User: How does a binder grip a mostly helical surface where nonpolar side chains lie among charges of both signs? The target is an XRE family transcriptional regulator from Bacilli, possibly just one domain of it, and the binder is a nanobody.

Target sequence: MNKVNLEYIKSERKSRKLSLQEMADLLGFKNASNYYKYESGEYEFSANHIYTISKAFKKSLKNFFVS

Starting nanobody: QVQLVESGGGLVQAGGSLRLSCAVSGRTGFIWSMGWFRQAPGKEREFVATIDLVEDSTLYADSVKGRFTISRDTAKNMVFLQMNSLKIEDTALYYCAVLRGLPYSIRGIFSKIDYWGQGTQVTVSS

Here is the predicted structure of the unmutated complex.
Amino acid sequence: MNKVNLEYIKSERKSRKLSLQEMADLLGFKNASNYYKYESGEYEFSANHIYTISKAFKKSLKNFFVS
Amino acid sequence: QVQLVESGGGLVQAGGSLRLSCAVSGRTGFIWSMGWFRQAPGKEREFVATIDLVEDSTLYADSVKGRFTISRDTAKNMVFLQMNSLKIEDTALYYCAVLRGLPYSIRGIFSKIDYWGQGTQVTVSS
């Protein structure tokens, strides 16, 4: 099973100039701090989170995993 | 502070058309989705349409499919609702909304609302 590529998510967020709060808004989290726990790897993103991010970034799902 | 201002409501005969506009002002961070909702007298607020601001993906309530079209203008942070073939049952106060996320279905849509507008009245007469 491939791991979620957290560094890819972080780098794509930054390149798009999206704040942590805007990512929280995307995924339905209350605040930036809650989102950050996922981007930092403390919590694991769900499949629905990854699908939503892939749609928002217009990238295929395979980009979000490390093999 | 985010403000949503609807316009374009009014009185129209059945079979007619109206175009509603919604302008977003104040906080100008990225907005993922917007939508239209309506409330007829004595009824609960109901979903009409949404558009995501990434791919322009749309969802419509079954009662308005084929008659209403949601669209947007990214340059002006505006969203529109073109309402054609209006029926008396379309009479309602129409609300613009900013939504969190990118909705894929109508299920749970009210839990996604971040901000509401004040509403614009649409009255369809026979």

Advisor: It has to cover the nonpolar surface while leaving each charge a partner or access to water. All structures and binding effects discussed here are computed predictions, not measurements. Numbering runs sequentially along each chain, without an antibody scheme.

In the starting binder's CDR1, Phe30 rests on target Leu18 and Glu22, while Trp32 covers target Leu18, Asp25, Leu26 and Ala56. In CDR2, Asp52 forms a salt bridge with target Lys55, Glu55 lies against that same lysine, and Val54 meets target Ala56 and Lys58. CDR3 reaches target Asp25, Leu26, Tyr51, Lys55 and Ala56. Each step edits the best design so far, called the parent.

User: What does F30G do?

Advisor: It is predicted to improve binding and is carried forward. Gly30 only grazes target Leu18 and Glu22 and lacks Phe30's backbone hydrogen bond to Glu22. The binder shifts, however: its Arg27 gains a salt bridge with target Glu22 and a hydrogen bond to the Lys17 backbone. Binder Val54 trades target Lys58 for Lys55, and binder Gly101 loses a backbone hydrogen bond to target Asp25. The new contacts may outweigh the losses.

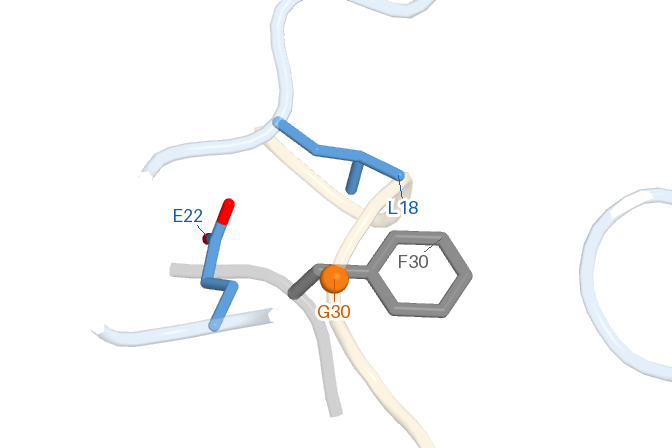
F30G beside target Leu18 and Glu22, with the old side chain gray, the new one orange and target residues blue. Each close-up shows one of several predicted models, with close polar atoms joined by dashes; some don't hold up in repeat predictions, and the text doesn't count them.

User: And D114K, in CDR3?

Advisor: This ranks higher and becomes the parent. Neither residue holds a steady contact with the target. Binder Asp114 sits near target Asp25 in the starting design, so relief of charge repulsion is a plausible reason.

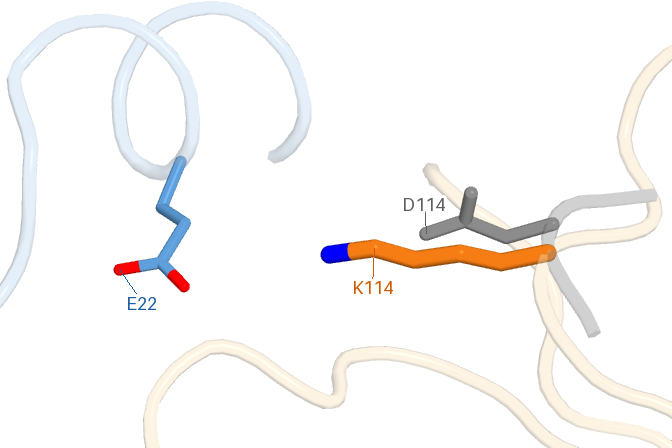
D114K shown with target Glu22.

User: What happens with W32S?

Advisor: Predicted binding is far weaker. In the parent, Trp32 spreads over target Leu18, Glu22, Asp25, Leu26 and Ala56 and hydrogen bonds to the Glu22 backbone. With serine, the binder cannot be placed reliably, probably because so small a residue leaves that patch uncovered.

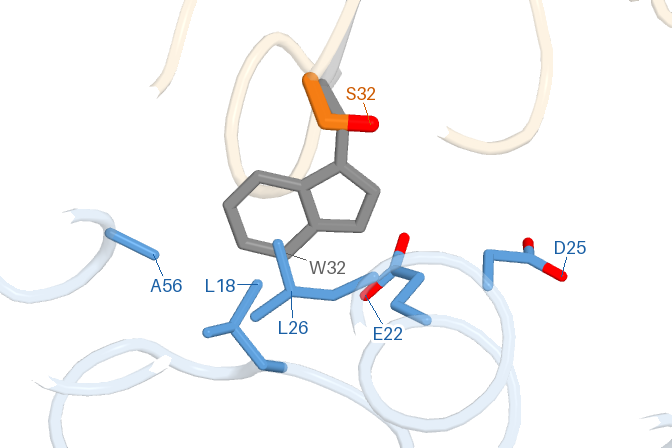
W32S laid onto the parent's pose, with target Leu18, Glu22, Asp25, Leu26 and Ala56.

User: How does V54M fare?

Advisor: It underperforms in silico. Binder Met54 lies against target Lys55 and Ala56 just as valine does, so the contacts do not explain the drop. A longer, more flexible chain may cost more to hold in place.

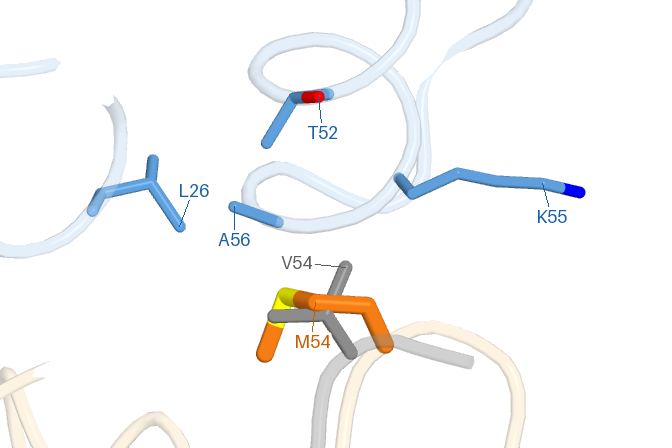
V54M among target Leu26, Thr52, Lys55 and Ala56.

User: What about E55D+K114N?

Advisor: The pair ranks far lower. The parent's Glu55 hydrogen bonds to target Tyr51 and leans on Tyr51 and Lys55, while its Lys114 has no stable partner. The variant has no dependable pose. Aspartate's shorter reach or the lost positive charge could be responsible, and this step cannot separate them.

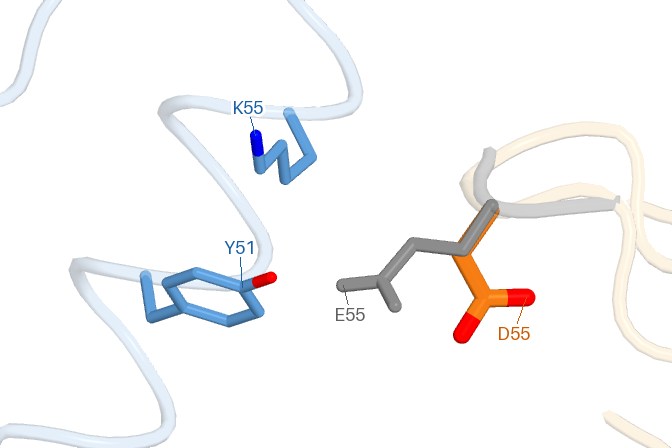
E55D laid onto the parent's pose, near target Tyr51 and Lys55.

User: What does W32L give?

Advisor: It is predicted to impair binding severely. No convincing complex emerges. Leucine is nonpolar, but it has neither the broad face that binder Trp32 lays across target Leu18 and Leu26 nor a side-chain donor for the Glu22 backbone. Hydrophobicity alone seems insufficient here.

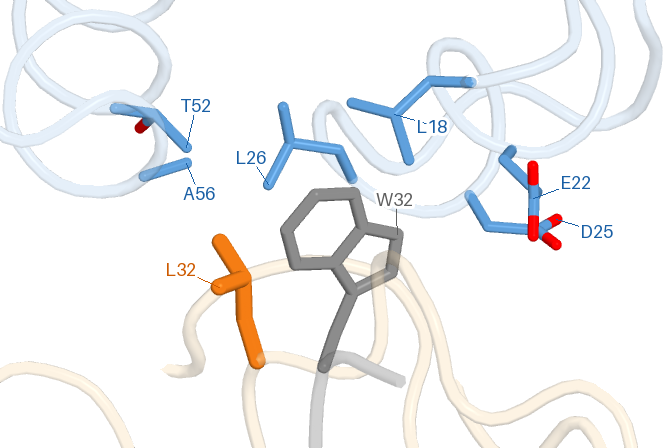
W32L with target Leu18, Glu22, Asp25, Leu26, Thr52 and Ala56.

User: And G30R+E55F?

Advisor: Together they outperform the parent in silico, and both are kept. Binder Arg30 settles against target Leu18 and Glu22 and restores the backbone hydrogen bond to Glu22, although binder Arg27 loses its links to target Lys17 and Glu22. Binder Phe55 gives up glutamate's hydrogen bond to target Tyr51 but covers Thr52 as well as Tyr51 and Lys55. A ring plausibly suits the tyrosine ring, threonine methyl and lysine's hydrocarbon stem, though this step alone cannot assign credit.

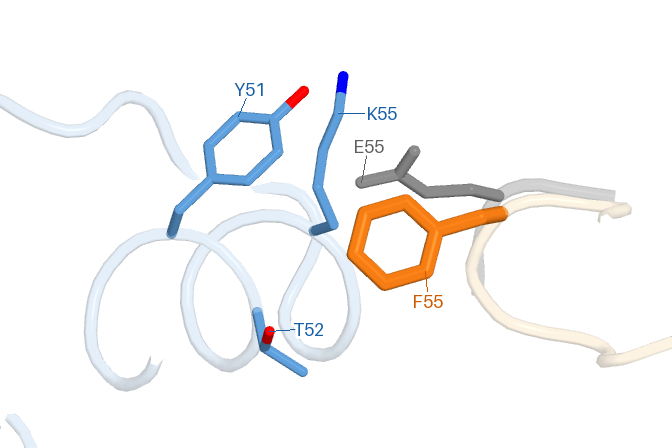
E55F beside target Tyr51, Thr52 and Lys55.

User: How does V54Y compare?

Advisor: It ranks far below the parent. Binder Val54 sits against target Lys55 and Ala56, whereas tyrosine leaves the binder's placement uncertain. The ring may be too bulky for that space.

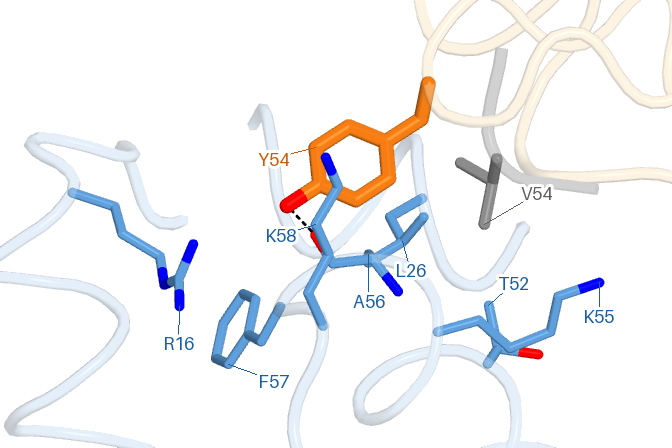
V54Y with surrounding target residues, including Leu26, Lys55, Ala56 and Lys58.

User: What comes of R30E+W32Y?

Advisor: Predicted binding is much weaker. The parent's Arg30 and Trp32 both touch target Leu18 and hydrogen bond to Glu22, but the variant gives no trustworthy arrangement to compare. Glutamate could repel target Glu22, and tyrosine could fail to match the indole's shape and donor position. Either or both may matter.

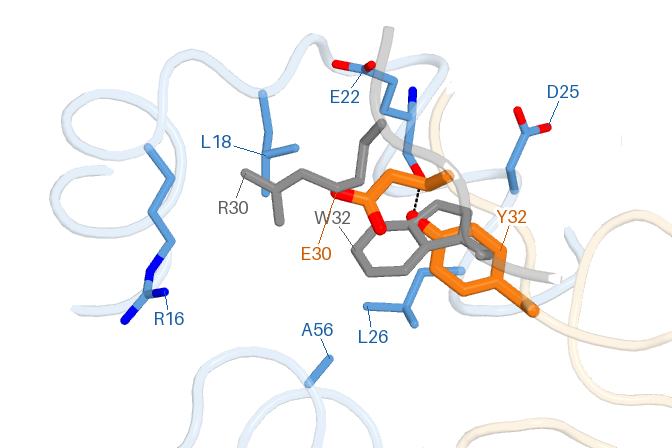
R30E+W32Y with target Arg16, Leu18, Glu22, Asp25, Leu26 and Ala56.

User: What about G101V, in CDR3?

Advisor: It underperforms badly in silico. Binder Gly101 only brushes target Asp25, while valine presses against it. Added contact need not help: valine may screen the carboxylate from water, or restrict a loop shape that glycine allows.

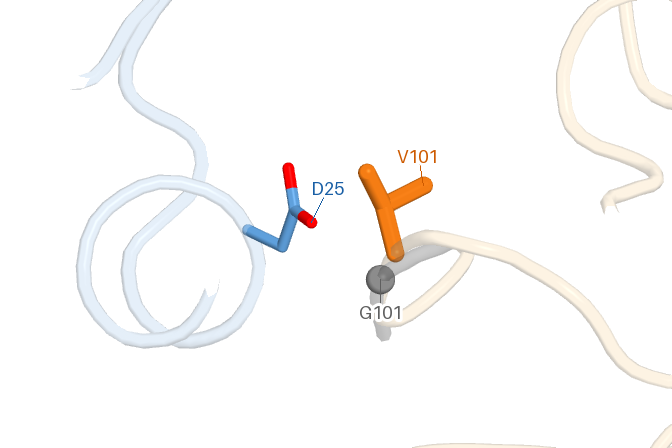
G101V next to target Asp25.

User: And Y104K?

Advisor: Predicted binding is stronger, so the edit joins the parent. Binder Tyr104 touches target Tyr51 and Lys55 in the starting design but has no lasting contact by this stage, and neither does lysine. The contacts therefore leave the gain unexplained, though a longer-range charge effect is possible.

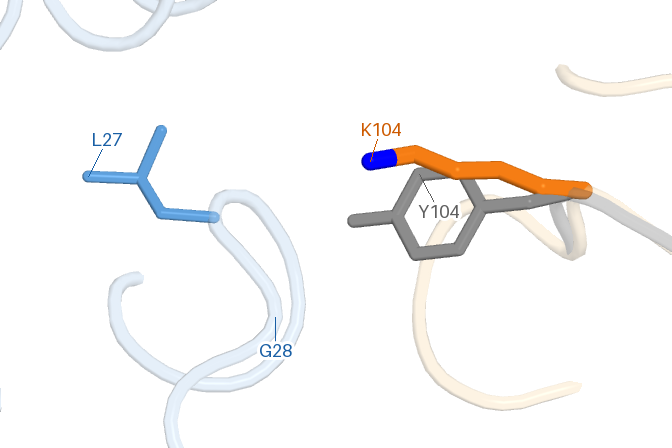
Y104K shown with target Leu27 and Gly28.

User: What does R30N do?

Advisor: It ranks about level, and the parent keeps Arg30. Asparagine retains the contact with target Leu18 and the backbone hydrogen bond to Glu22, losing only the packing against Glu22. Arginine's length and charge therefore appear dispensable.

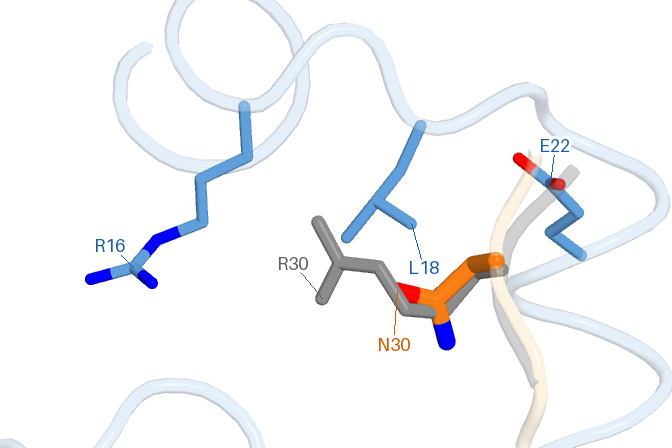
R30N near target Arg16, Leu18 and Glu22.

User: How does G101E turn out?

Advisor: It is predicted to impair binding sharply. Like glycine, binder Glu101 only skims target Asp25, and it also brushes target Gly28. Repulsion between the acids may contribute, but the loss with neutral valine suggests a more general difficulty with side chains here.

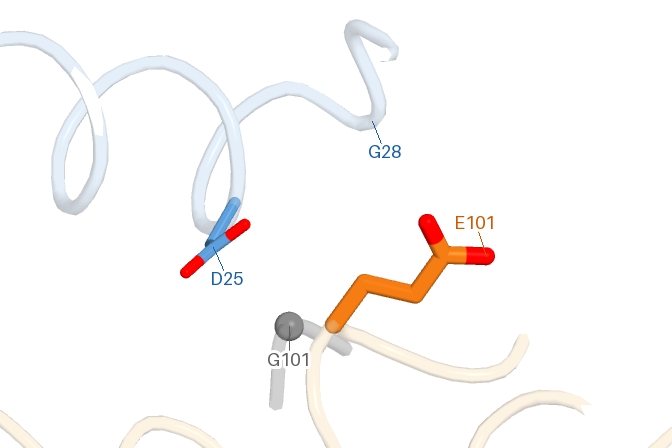
G101E with target Asp25 and Gly28.

User: And G101S?

Advisor: This also ranks far lower. Serine touches target Asp25 as lightly as glycine does, but neighbouring binder Leu102 loses its hold on target Leu26. Since nonpolar, acidic and small polar replacements all fare poorly, the loop probably relies on glycine's minimal size or backbone freedom.

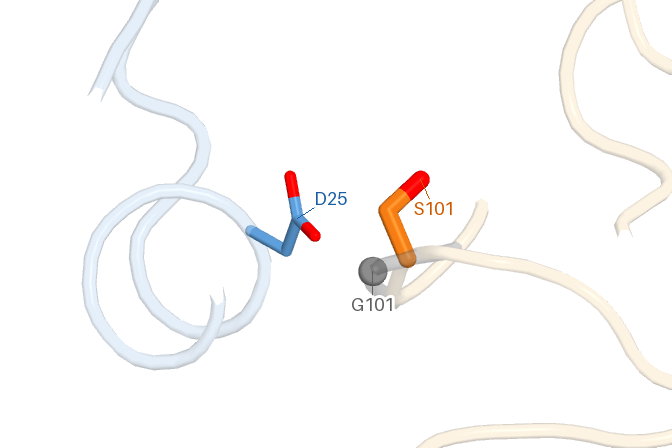
G101S beside target Asp25.

User: What happens with F55E?

Advisor: Predicted binding becomes far weaker. Binder Glu55 still lies on target Lys55 and adds a salt bridge to it, but the ring's contacts with target Tyr51 and Thr52 vanish. The binder shifts, bringing its Arg100 onto target Gly28, its Leu102 onto target Thr52 and its Gly101 into a backbone hydrogen bond with target Asp25. These gains apparently cannot replace the ring. Because this reverses only one edit of G30R+E55F, it isolates a contribution from Phe55.

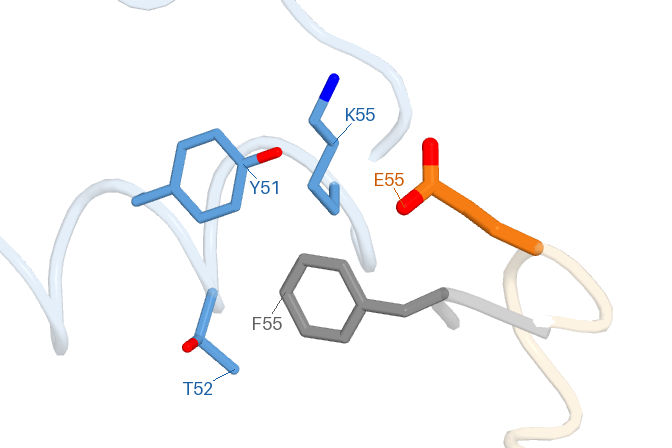
F55E with target Tyr51, Thr52 and Lys55.

User: How about W32F?

Advisor: It underperforms by a wide margin in silico. Binder Phe32 meets target Glu22 and Leu26, but loses tryptophan's contacts with Leu18, Asp25 and Ala56 and the hydrogen bond to the Glu22 backbone. Both the indole's breadth and its NH group are likely to count.

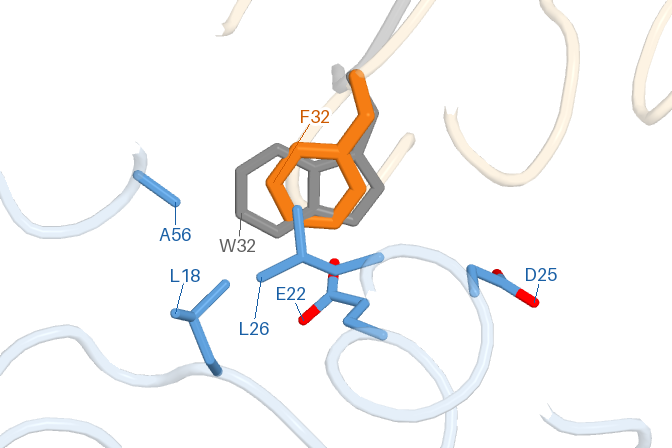
W32F among target Leu18, Glu22, Asp25, Leu26 and Ala56.

User: What does V54M do on the current parent?

Advisor: Here it ranks far lower, a larger drop than on the earlier parent. Binder Val54 rests on target Lys55 and Ala56, and methionine now yields no reliable pose. The adjacent binder Phe55 might leave less room to adjust, but the parents differ elsewhere too.

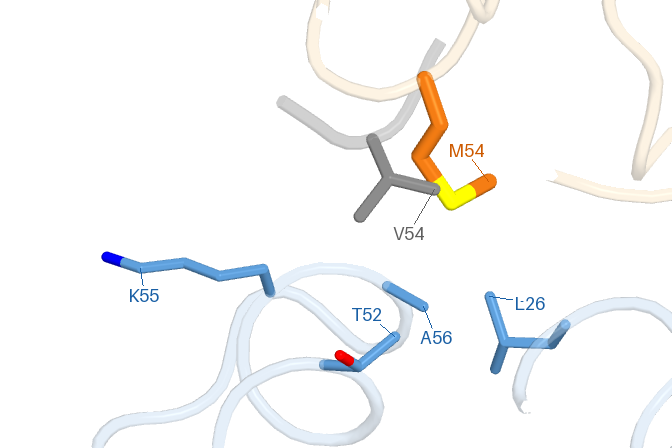
V54M near target Leu26, Thr52, Lys55 and Ala56.

User: And F55Q?

Advisor: The edit is predicted to impair binding greatly. Glutamine keeps contact with target Lys55 but loses Tyr51 and Thr52. Target Asp25 gains a backbone hydrogen bond with binder Gly101 and a salt bridge with binder Lys114, without rescuing the design. As glutamine is neutral, lost ring packing seems a better explanation than charge for both this result and F55E.

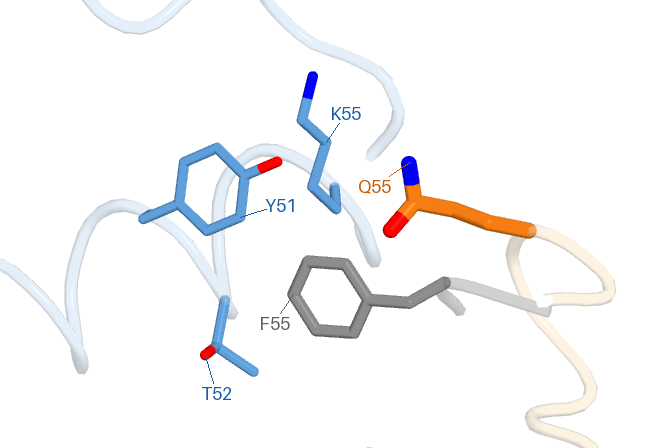
F55Q beside target Tyr51, Thr52 and Lys55.

User: What is the result of F55G+R107E?

Advisor: Predicted binding is much weaker. Binder Gly55 keeps none of the ring's contacts, and binder Val54 comes away from target Lys55. The binder's Arg100, Gly101 and Lys104 gain interactions with target Gly28, Asp25 and Tyr51, respectively. Its position 107 has no persistent contact before or after. Losing the ring fits the other results at that position, but the charge reversal may also contribute.

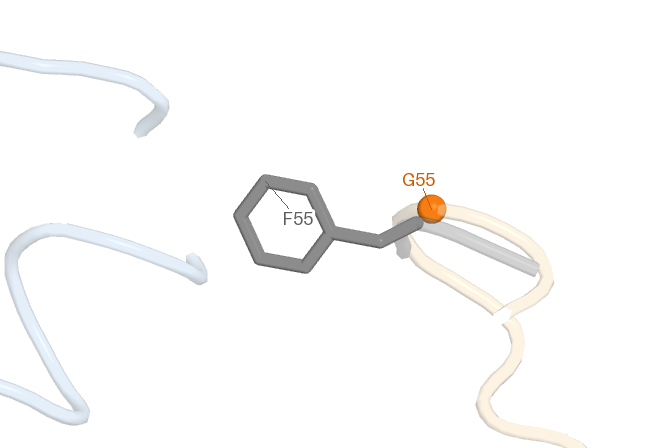
F55G with the parent laid onto the new pose and no target residue close enough to draw.

User: Which design comes out best overall?

Advisor: The parent formed by Y104K, which carries F30R+E55F+Y104K+D114K relative to the start. It ranks far higher than the starting nanobody, and its interface is predicted with confidence.

Its sequence: QVQLVESGGGLVQAGGSLRLSCAVSGRTGRIWSMGWFRQAPGKEREFVATIDLVFDSTLYADSVKGRFTISRDTAKNMVFLQMNSLKIEDTALYYCAVLRGLPKSIRGIFSKIKYWGQGTQVTVSS

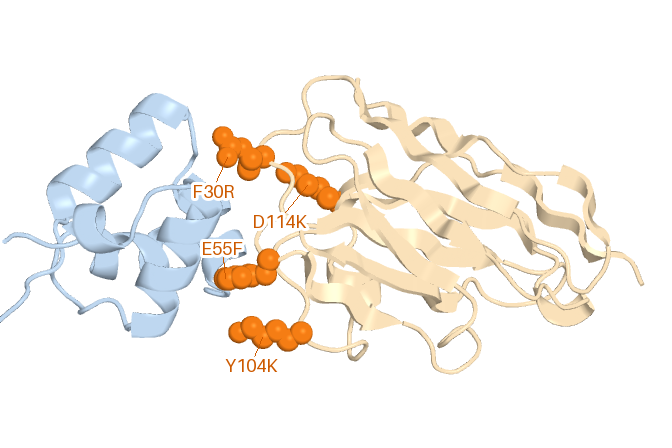
The whole final complex, with the target pale blue, the binder pale orange and side chains that differ from the start as orange spheres.

User: So what does this target want from a binder?

Advisor: The predictions favor two aromatic anchors. Binder Trp32 spans target Leu18, Asp25, Leu26 and Ala56 while hydrogen bonding to the Glu22 backbone, and binder Phe55 covers target Tyr51, Thr52 and Lys55. Alongside them, they favor a compact Val54 against target Lys55 and Ala56, and Gly101 in the loop that sets binder Arg100 on target Asp25 and binder Leu102 on target Leu26.

Binder position 30 is more tolerant, with arginine and asparagine ranking alike. Lysines at binder positions 104 and 114 improve predicted binding without steady contacts, so their role is less certain.

The predictions argue against smaller residues at binder position 32, even aromatic ones, longer or bulkier residues at 54, polar replacements for the ring at 55, and adding a side chain at 101.